# Fitting a minibinder to a clostridial HPt domain

This site on an HPt domain-containing protein from Clostridia posed a mixed chemical problem. Methionines and other nonpolar residues lay between an acidic stretch and a pair of lysines, so a binder faced oily surface and both kinds of charge. All structures and binding effects described here were computed and would need experiments to confirm them.

Target sequence: MLDEEQMEEFRQMSRENLQAKLTELREDYAEMDEQVTFMLRSTGHHIRGVVRKKHERKLKELEELIQTVEKELQIR

Starting minibinder, 73 residues: PSLVDELIEEAVDVFLDPDDEDAAELVRIAESAARSSLAPTAEIVRRNPPSDEEIRAIRRMARWLVLQAILNQ

Computed backbone of the complex, before any changes:
Amino acid sequence: MLDEEQMEEFRQMSRENLQAKLTELREDYAEMDEQVTFMLRSTGHHIRGVVRKKHERKLKELEELIQTVEKELQIR
Amino acid sequence: PSLVDELIEEAVDVFLDPDDEDAAELVRIAESAARSSLAPTAEIVRRNPPSDEEIRAIRRMARWLVLQAILNQ
Repeated sequence: MLDEEQMEEFRQMSRENLQAKLTELREDYAEMDEQVTFMLRSTGHHIRGVVRKKHERKLKELEELIQTVEKELQIR
Repeated sequence: PSLVDELIEEAVDVFLDPDDEDAAELVRIAESAARSSLAPTAEIVRRNPPSDEEIRAIRRMARWLVLQAILNQ
């Protein structure tokens, strides 16, 4: 969940800086997804609950960040 | 804390919640394993400030080392 401070930071960024941030976020998401996919294959889906819960939260947070930056870029 | 220590803590935060008591033992194990594996890197970084590209490489290595430590449990 994005807080108000994070939203204000994006609004103050230039278009060029927002695009660089979006690229960074997409790369981070892809890397994190690759790592969890490897983990699931390596464990036969027997990942400990504490790891699975945190991972799902991190991916959801990244999705929200990406969507927010995409929307900010669209309205400019 | 050193740059490598910060990157290891960041890597653990990708997979585990350090404030979750159910994860506490796994957090300690993952940090210890990653710190051991990256000790030579930490020495090099201490003597030679890394570029942004090198920081990104160390960040990626830390994430994979933490992941491997978790999977070994």

The binder met the target mainly through helix 1, the following loop and helix 3. Each step was compared with the working design, the best so far. Below, target residues are labelled as such, and all others belong to the binder.

## Helix 1 and the central methionine

Step 1 tried F15Y/D20R/R60K. F15 had rested on target Q35 and M39, D20 had grazed target V50, and R60 had formed salt bridges with target E31 and E34. The variant ranked worse. No reliable pose emerged, leaving the cause unclear.

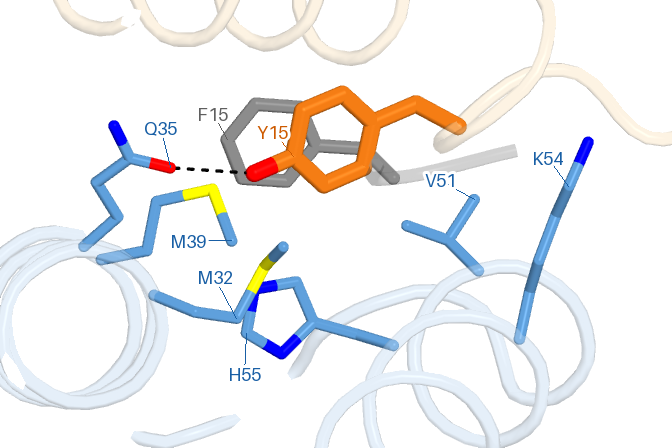
F15Y near target Q35, M39 and H55, with the old side chain gray, the new one orange and target residues blue. In every panel, a dashed line is a polar contact in that particular model; the discussion ignores those that don't recur across predictions.

Step 2 made D13E/L71E. D13 had paired with target K54 and K58, while L71, on helix 3, had covered target F38 and M39. The pair was predicted to weaken binding. Its placement was uncertain, but burying a carboxylate against nonpolar side chains would probably be costly.

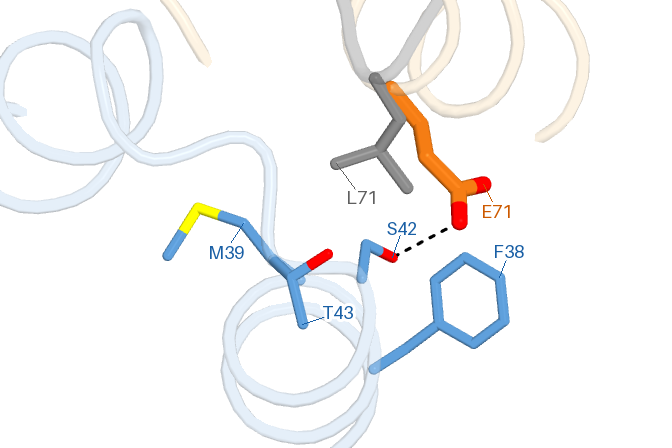
L71E beside target F38, M39 and T43.

Step 3 combined E6R/F15Y on helix 1, where E6 had no lasting target contact and F15 lay against target Q35 and M39. It underperformed in silico, without a dependable structure to explain why.

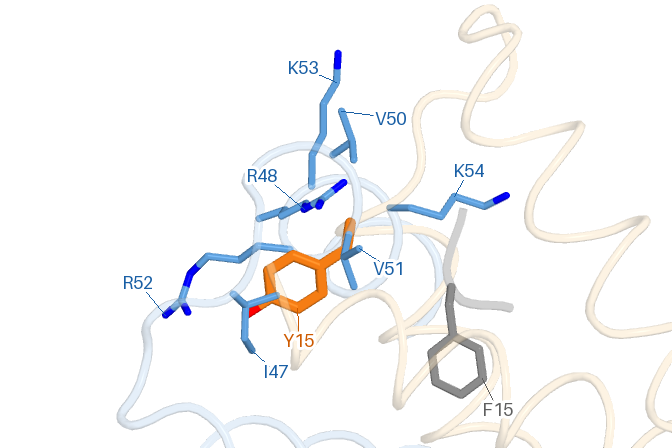
F15Y overlaid on the earlier design's pose, near target V50, V51 and K54.

Step 4 tried F15Y/M61Q, changing the same ring along with a helix 3 methionine that had no steady target partner. It ranked far better and became the working design. Y15 lay against target V36 and H55, W64 reached target M39, L67 moved onto target V36, and R60 gained a backbone hydrogen bond with target Q35. The helices seemed to have settled more snugly. Since F15Y had also appeared in losing variants, its companions evidently mattered, and neither substitution could take sole credit.

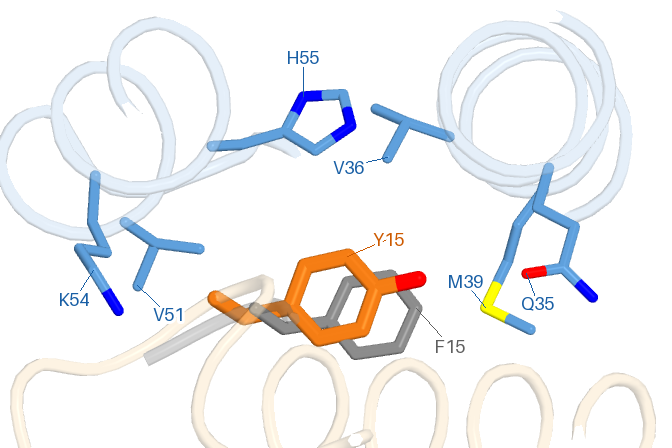
F15Y among target Q35, V36, M39 and H55.

## Helix 3 and the acidic stretch

Step 5 introduced P40E/L71M. P40, in helix 2, had no persistent target contact, whereas L71 now nestled among target M39, L40, H45 and I47. By the model, the variant was far less likely to bind. It could not be placed reliably, and the two effects could not be separated.

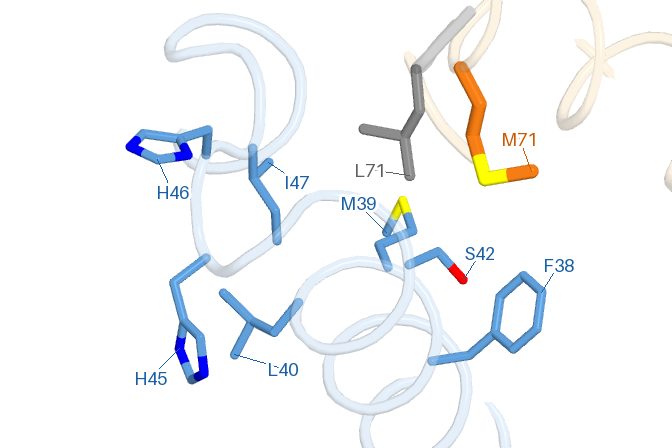
L71M near target M39, L40, H45 and I47.

Step 6 made L16E/R63S/Q73N. Loop residues L16 and Q73 had made backbone hydrogen bonds with target K54 and R48, respectively, and R63 had paired with target D28 and E31. The set was predicted to destabilize the complex greatly. E16 kept its bond and N73 only brushed target R48. S63 hydrogen-bonded to target Q35, and D13 lost its hold on target K54 and K58. Losing charge pairs on both helices probably hurt.

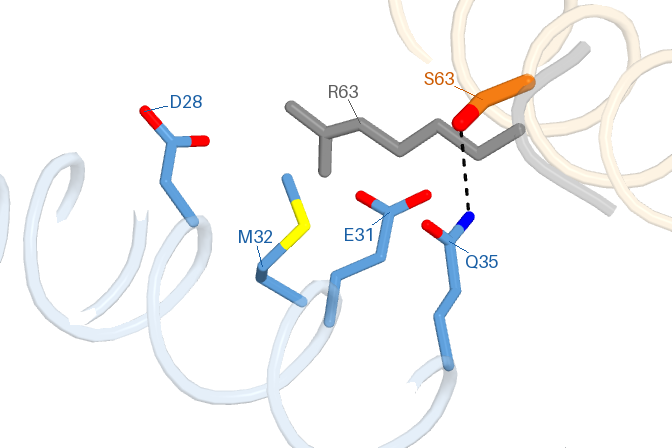
R63S beside target D28, E31 and Q35.

Step 7 tested L26I/R63K/L67K. L26, in helix 2, had skimmed target R48, R63 had bridged target D28 and E31, and L67 had covered target V36 and M39. The variant ranked far worse. No trustworthy pose resulted, though a charge on the nonpolar patch under position 67 was a plausible liability.

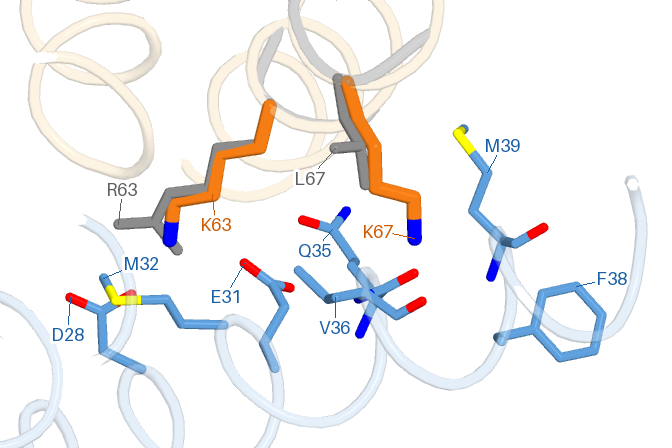
R63K/L67K overlaid on the earlier design's pose, near target D28, E31, V36 and M39.

Step 8 tried R60G/L71H. R60 had engaged target E31 and Q35, and L71 had filled the pocket around target M39 and I47. Predicted binding weakened sharply, and the pose was unresolved. Glycine removed a charge and may have loosened the helix, while histidine was perhaps too polar for the pocket.

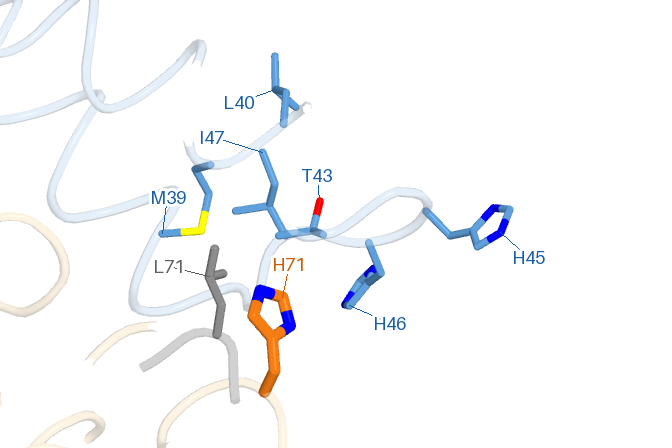
L71H among target M39, H45 and I47.

## The nonpolar surface and the histidine loop

Step 9 combined V14Y/Q68M/Q73F. V14, on helix 1, had touched target M32, Q68 on helix 3 had touched target M39, and Q73 had hydrogen-bonded with target R48. The variant underperformed badly in silico. Crowding by the new rings was conceivable, but there was no reliable geometry to check.

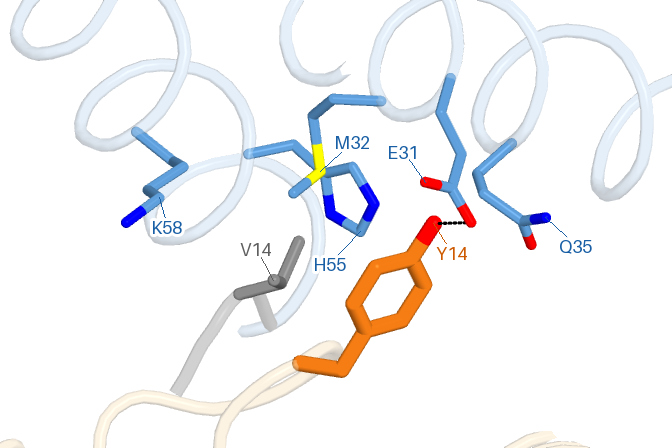
V14Y near target M32, H55 and K58.

Step 10 made V14I/L71F, enlarging the side chains on target M32 and in the pocket of target M39, L40, H45 and I47. It ranked worse. I14 additionally reached target K58, and F71 gained a backbone hydrogen bond with target H45 but left target I47. R60 lost its bond with target Q35, suggesting that the added bulk disturbed the fit.

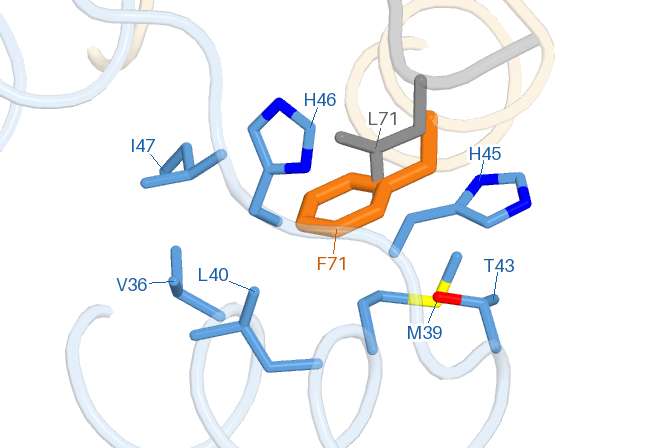
L71F beside target M39, L40, H45 and I47.

Step 11 tested L26M/W64I/N72Y. W64 had spread across target Q35, F38 and M39, while L26 and N72 had only grazed target R48 and H45, respectively. The changes were predicted to destabilize the complex. M26 stayed peripheral and Y72 settled on target H45, but I64 scarcely reached the target. Isoleucine probably could not replace the broad indole surface.

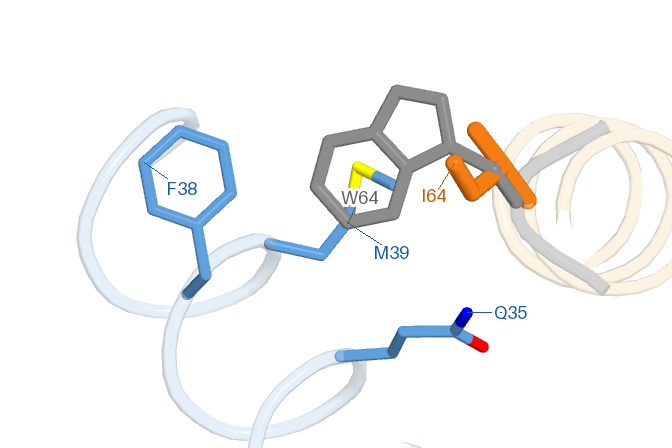
W64I facing target Q35, F38 and M39.

Step 12 tried A23S/D52P/L71M. A23 in helix 2 and D52 in helix 3 had no steady target partners, and L71 had occupied its pocket. The variant ranked better and became the working design. S23 and P52 stayed off the interface, while M71 kept target M39, H45 and I47 but not L40. Y15 also left target V36, and I70 left target V51, so the contacts did not explain the gain. Proline may have suited the start of helix 3, and step 5 cautioned against crediting L71M alone.

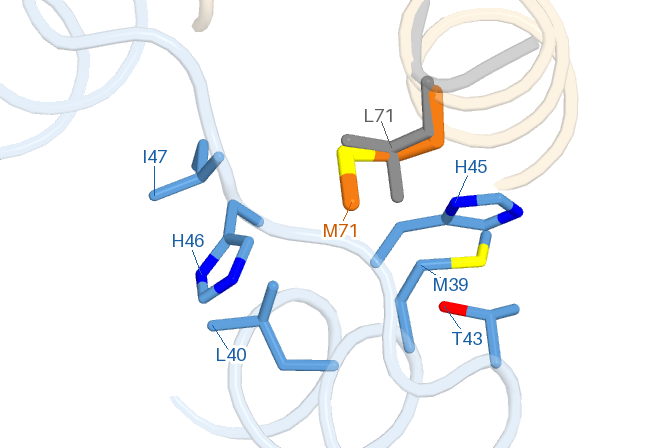
L71M among target M39, T43, H45 and I47.

Step 13 introduced P18V/Q68L. Loop residue P18 had brushed target K54, and Q68 had leaned on target M39. Modelled binding was much weaker. V18 made no lasting contact, L68 turned to target F38, and W64 and L67 lost target M39 and V36, respectively. Disturbed packing along helix 3 was a likely cause.

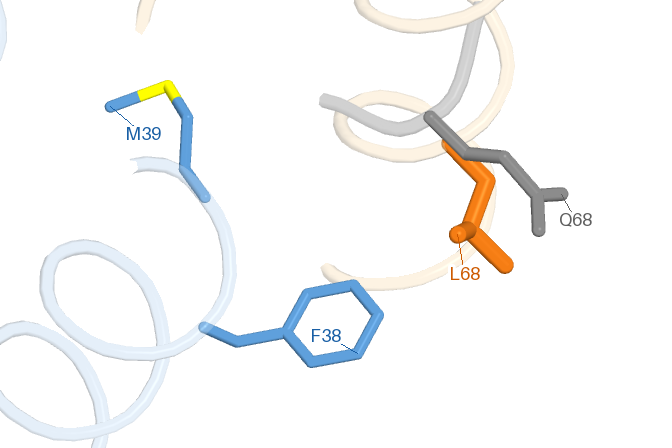
Q68L beside target F38 and M39.

Step 14 made V14Q/L67V, where V14 had met target M32 and L67 had met target V36 and M39. It ranked far worse. Q14 still touched target M32, but the binder shifted: V67 traded target V36 for Q35, and Y15 left target V51 and H55 for Q35 and M39. Valine may have been too short to preserve the earlier seating.

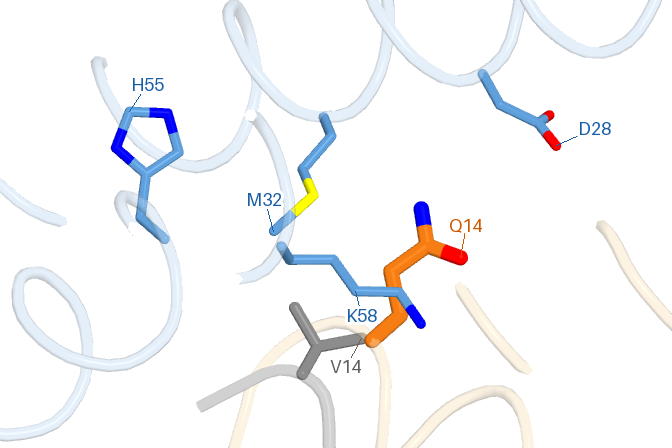
V14Q near target D28, M32 and K58.

## Helix 1 and the lysine pair

Step 15 combined V14Y/R60H, replacing the valine on target M32 and the arginine on target E31 and Q35. The model rated it far less likely to bind. Y14 hydrogen-bonded to the backbone of target D28 and pressed on target K58, which lost its salt bridge with D13. H60 offered target E31 a hydrogen bond in place of a salt bridge. The new bonds apparently did not repay the lost charge pairs.

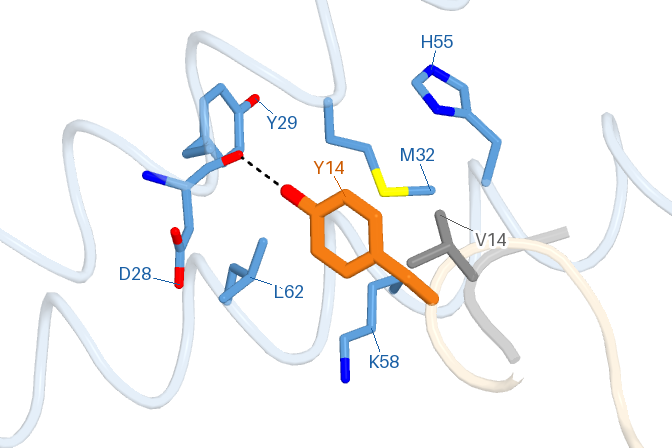
V14Y among target D28, M32 and K58.

Step 16 tested D13A/Y15W/R60L. D13 had paired with target K54 and K58, Y15 had rested on target V51 and H55, and R60 had paired with target E31. The set was predicted to destabilize the complex severely. In a shifted pose, W15 spread over target M32, Q35, V36, M39 and H55, but neither A13 nor L60 could form a salt bridge. Broader packing seemed a poor exchange for matched charges.

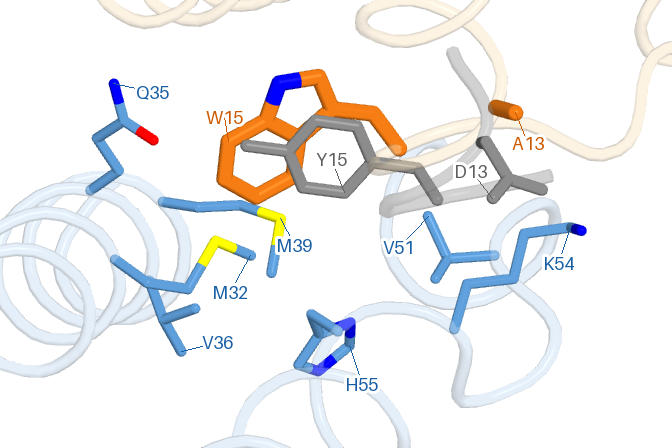
Y15W/D13A near target M32, M39, K54 and H55.

Step 17 tried D13Q/V14F/R60N, at positions that had engaged the target's lysine pair, M32 and E31, respectively. It underperformed heavily in silico. No convincing pose was found, though removing the same charges as in step 16 plausibly contributed.

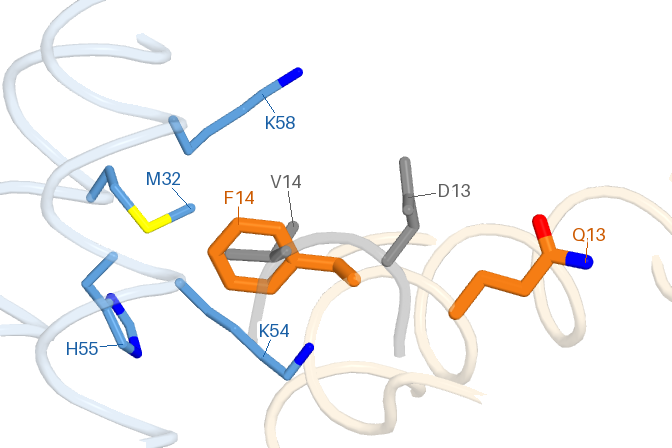
V14F/D13Q beside target M32, K54 and K58.

Step 18 made V14L/Q73A. V14 had sat on target M32, and Q73 by now only skimmed target R48. The variant ranked far worse. L14 kept target M32 and A73 gained a backbone hydrogen bond with target R48, so the contacts left the loss unexplained.

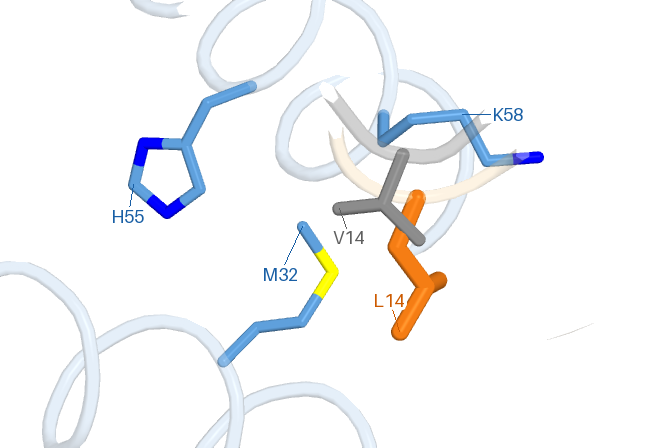
V14L near target M32, H55 and K58.

## The whole interface

The best design came from step 12. It carried F15Y/A23S/D52P/M61Q/L71M, ranked far better than the start and had a confidently predicted interface.

Final sequence: PSLVDELIEEAVDVYLDPDDEDSAELVRIAESAARSSLAPTAEIVRRNPPSPEEIRAIRRQARWLVLQAIMNQ

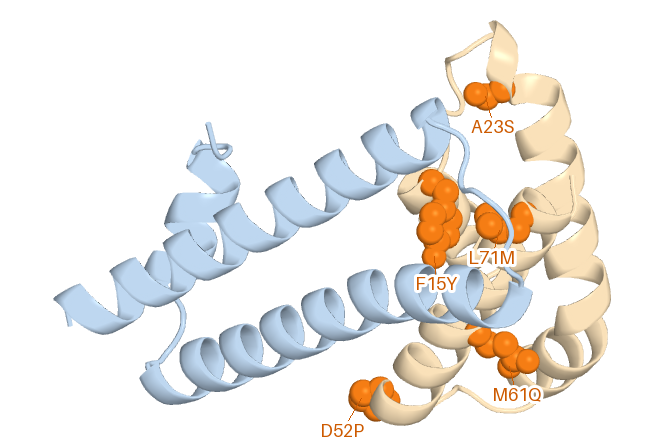
The final complex, with the target pale blue, the binder pale orange and side chains that differ from the start as orange spheres.

Because substitutions always came in groups, preferences at single positions remained inferences. At the centre, the predictions favored broad W64 over target Q35, F38 and M39, with L67 on target V36 and M39 and Q68 alongside. They favored leucine or methionine at 71, by target H45 and I47. On helix 1, they favored small V14 on target M32 and, in the company of Q61, Y15 against target V51 and H55.

Around that centre, they favored complementary charges: acidic D13 for target K54 and K58, and arginines at 60 and 63 for target E31 and D28. They disfavored designs that removed those charges, put charge at 67 or 71, shrank 64 or 67, or enlarged 14, even when new contacts appeared.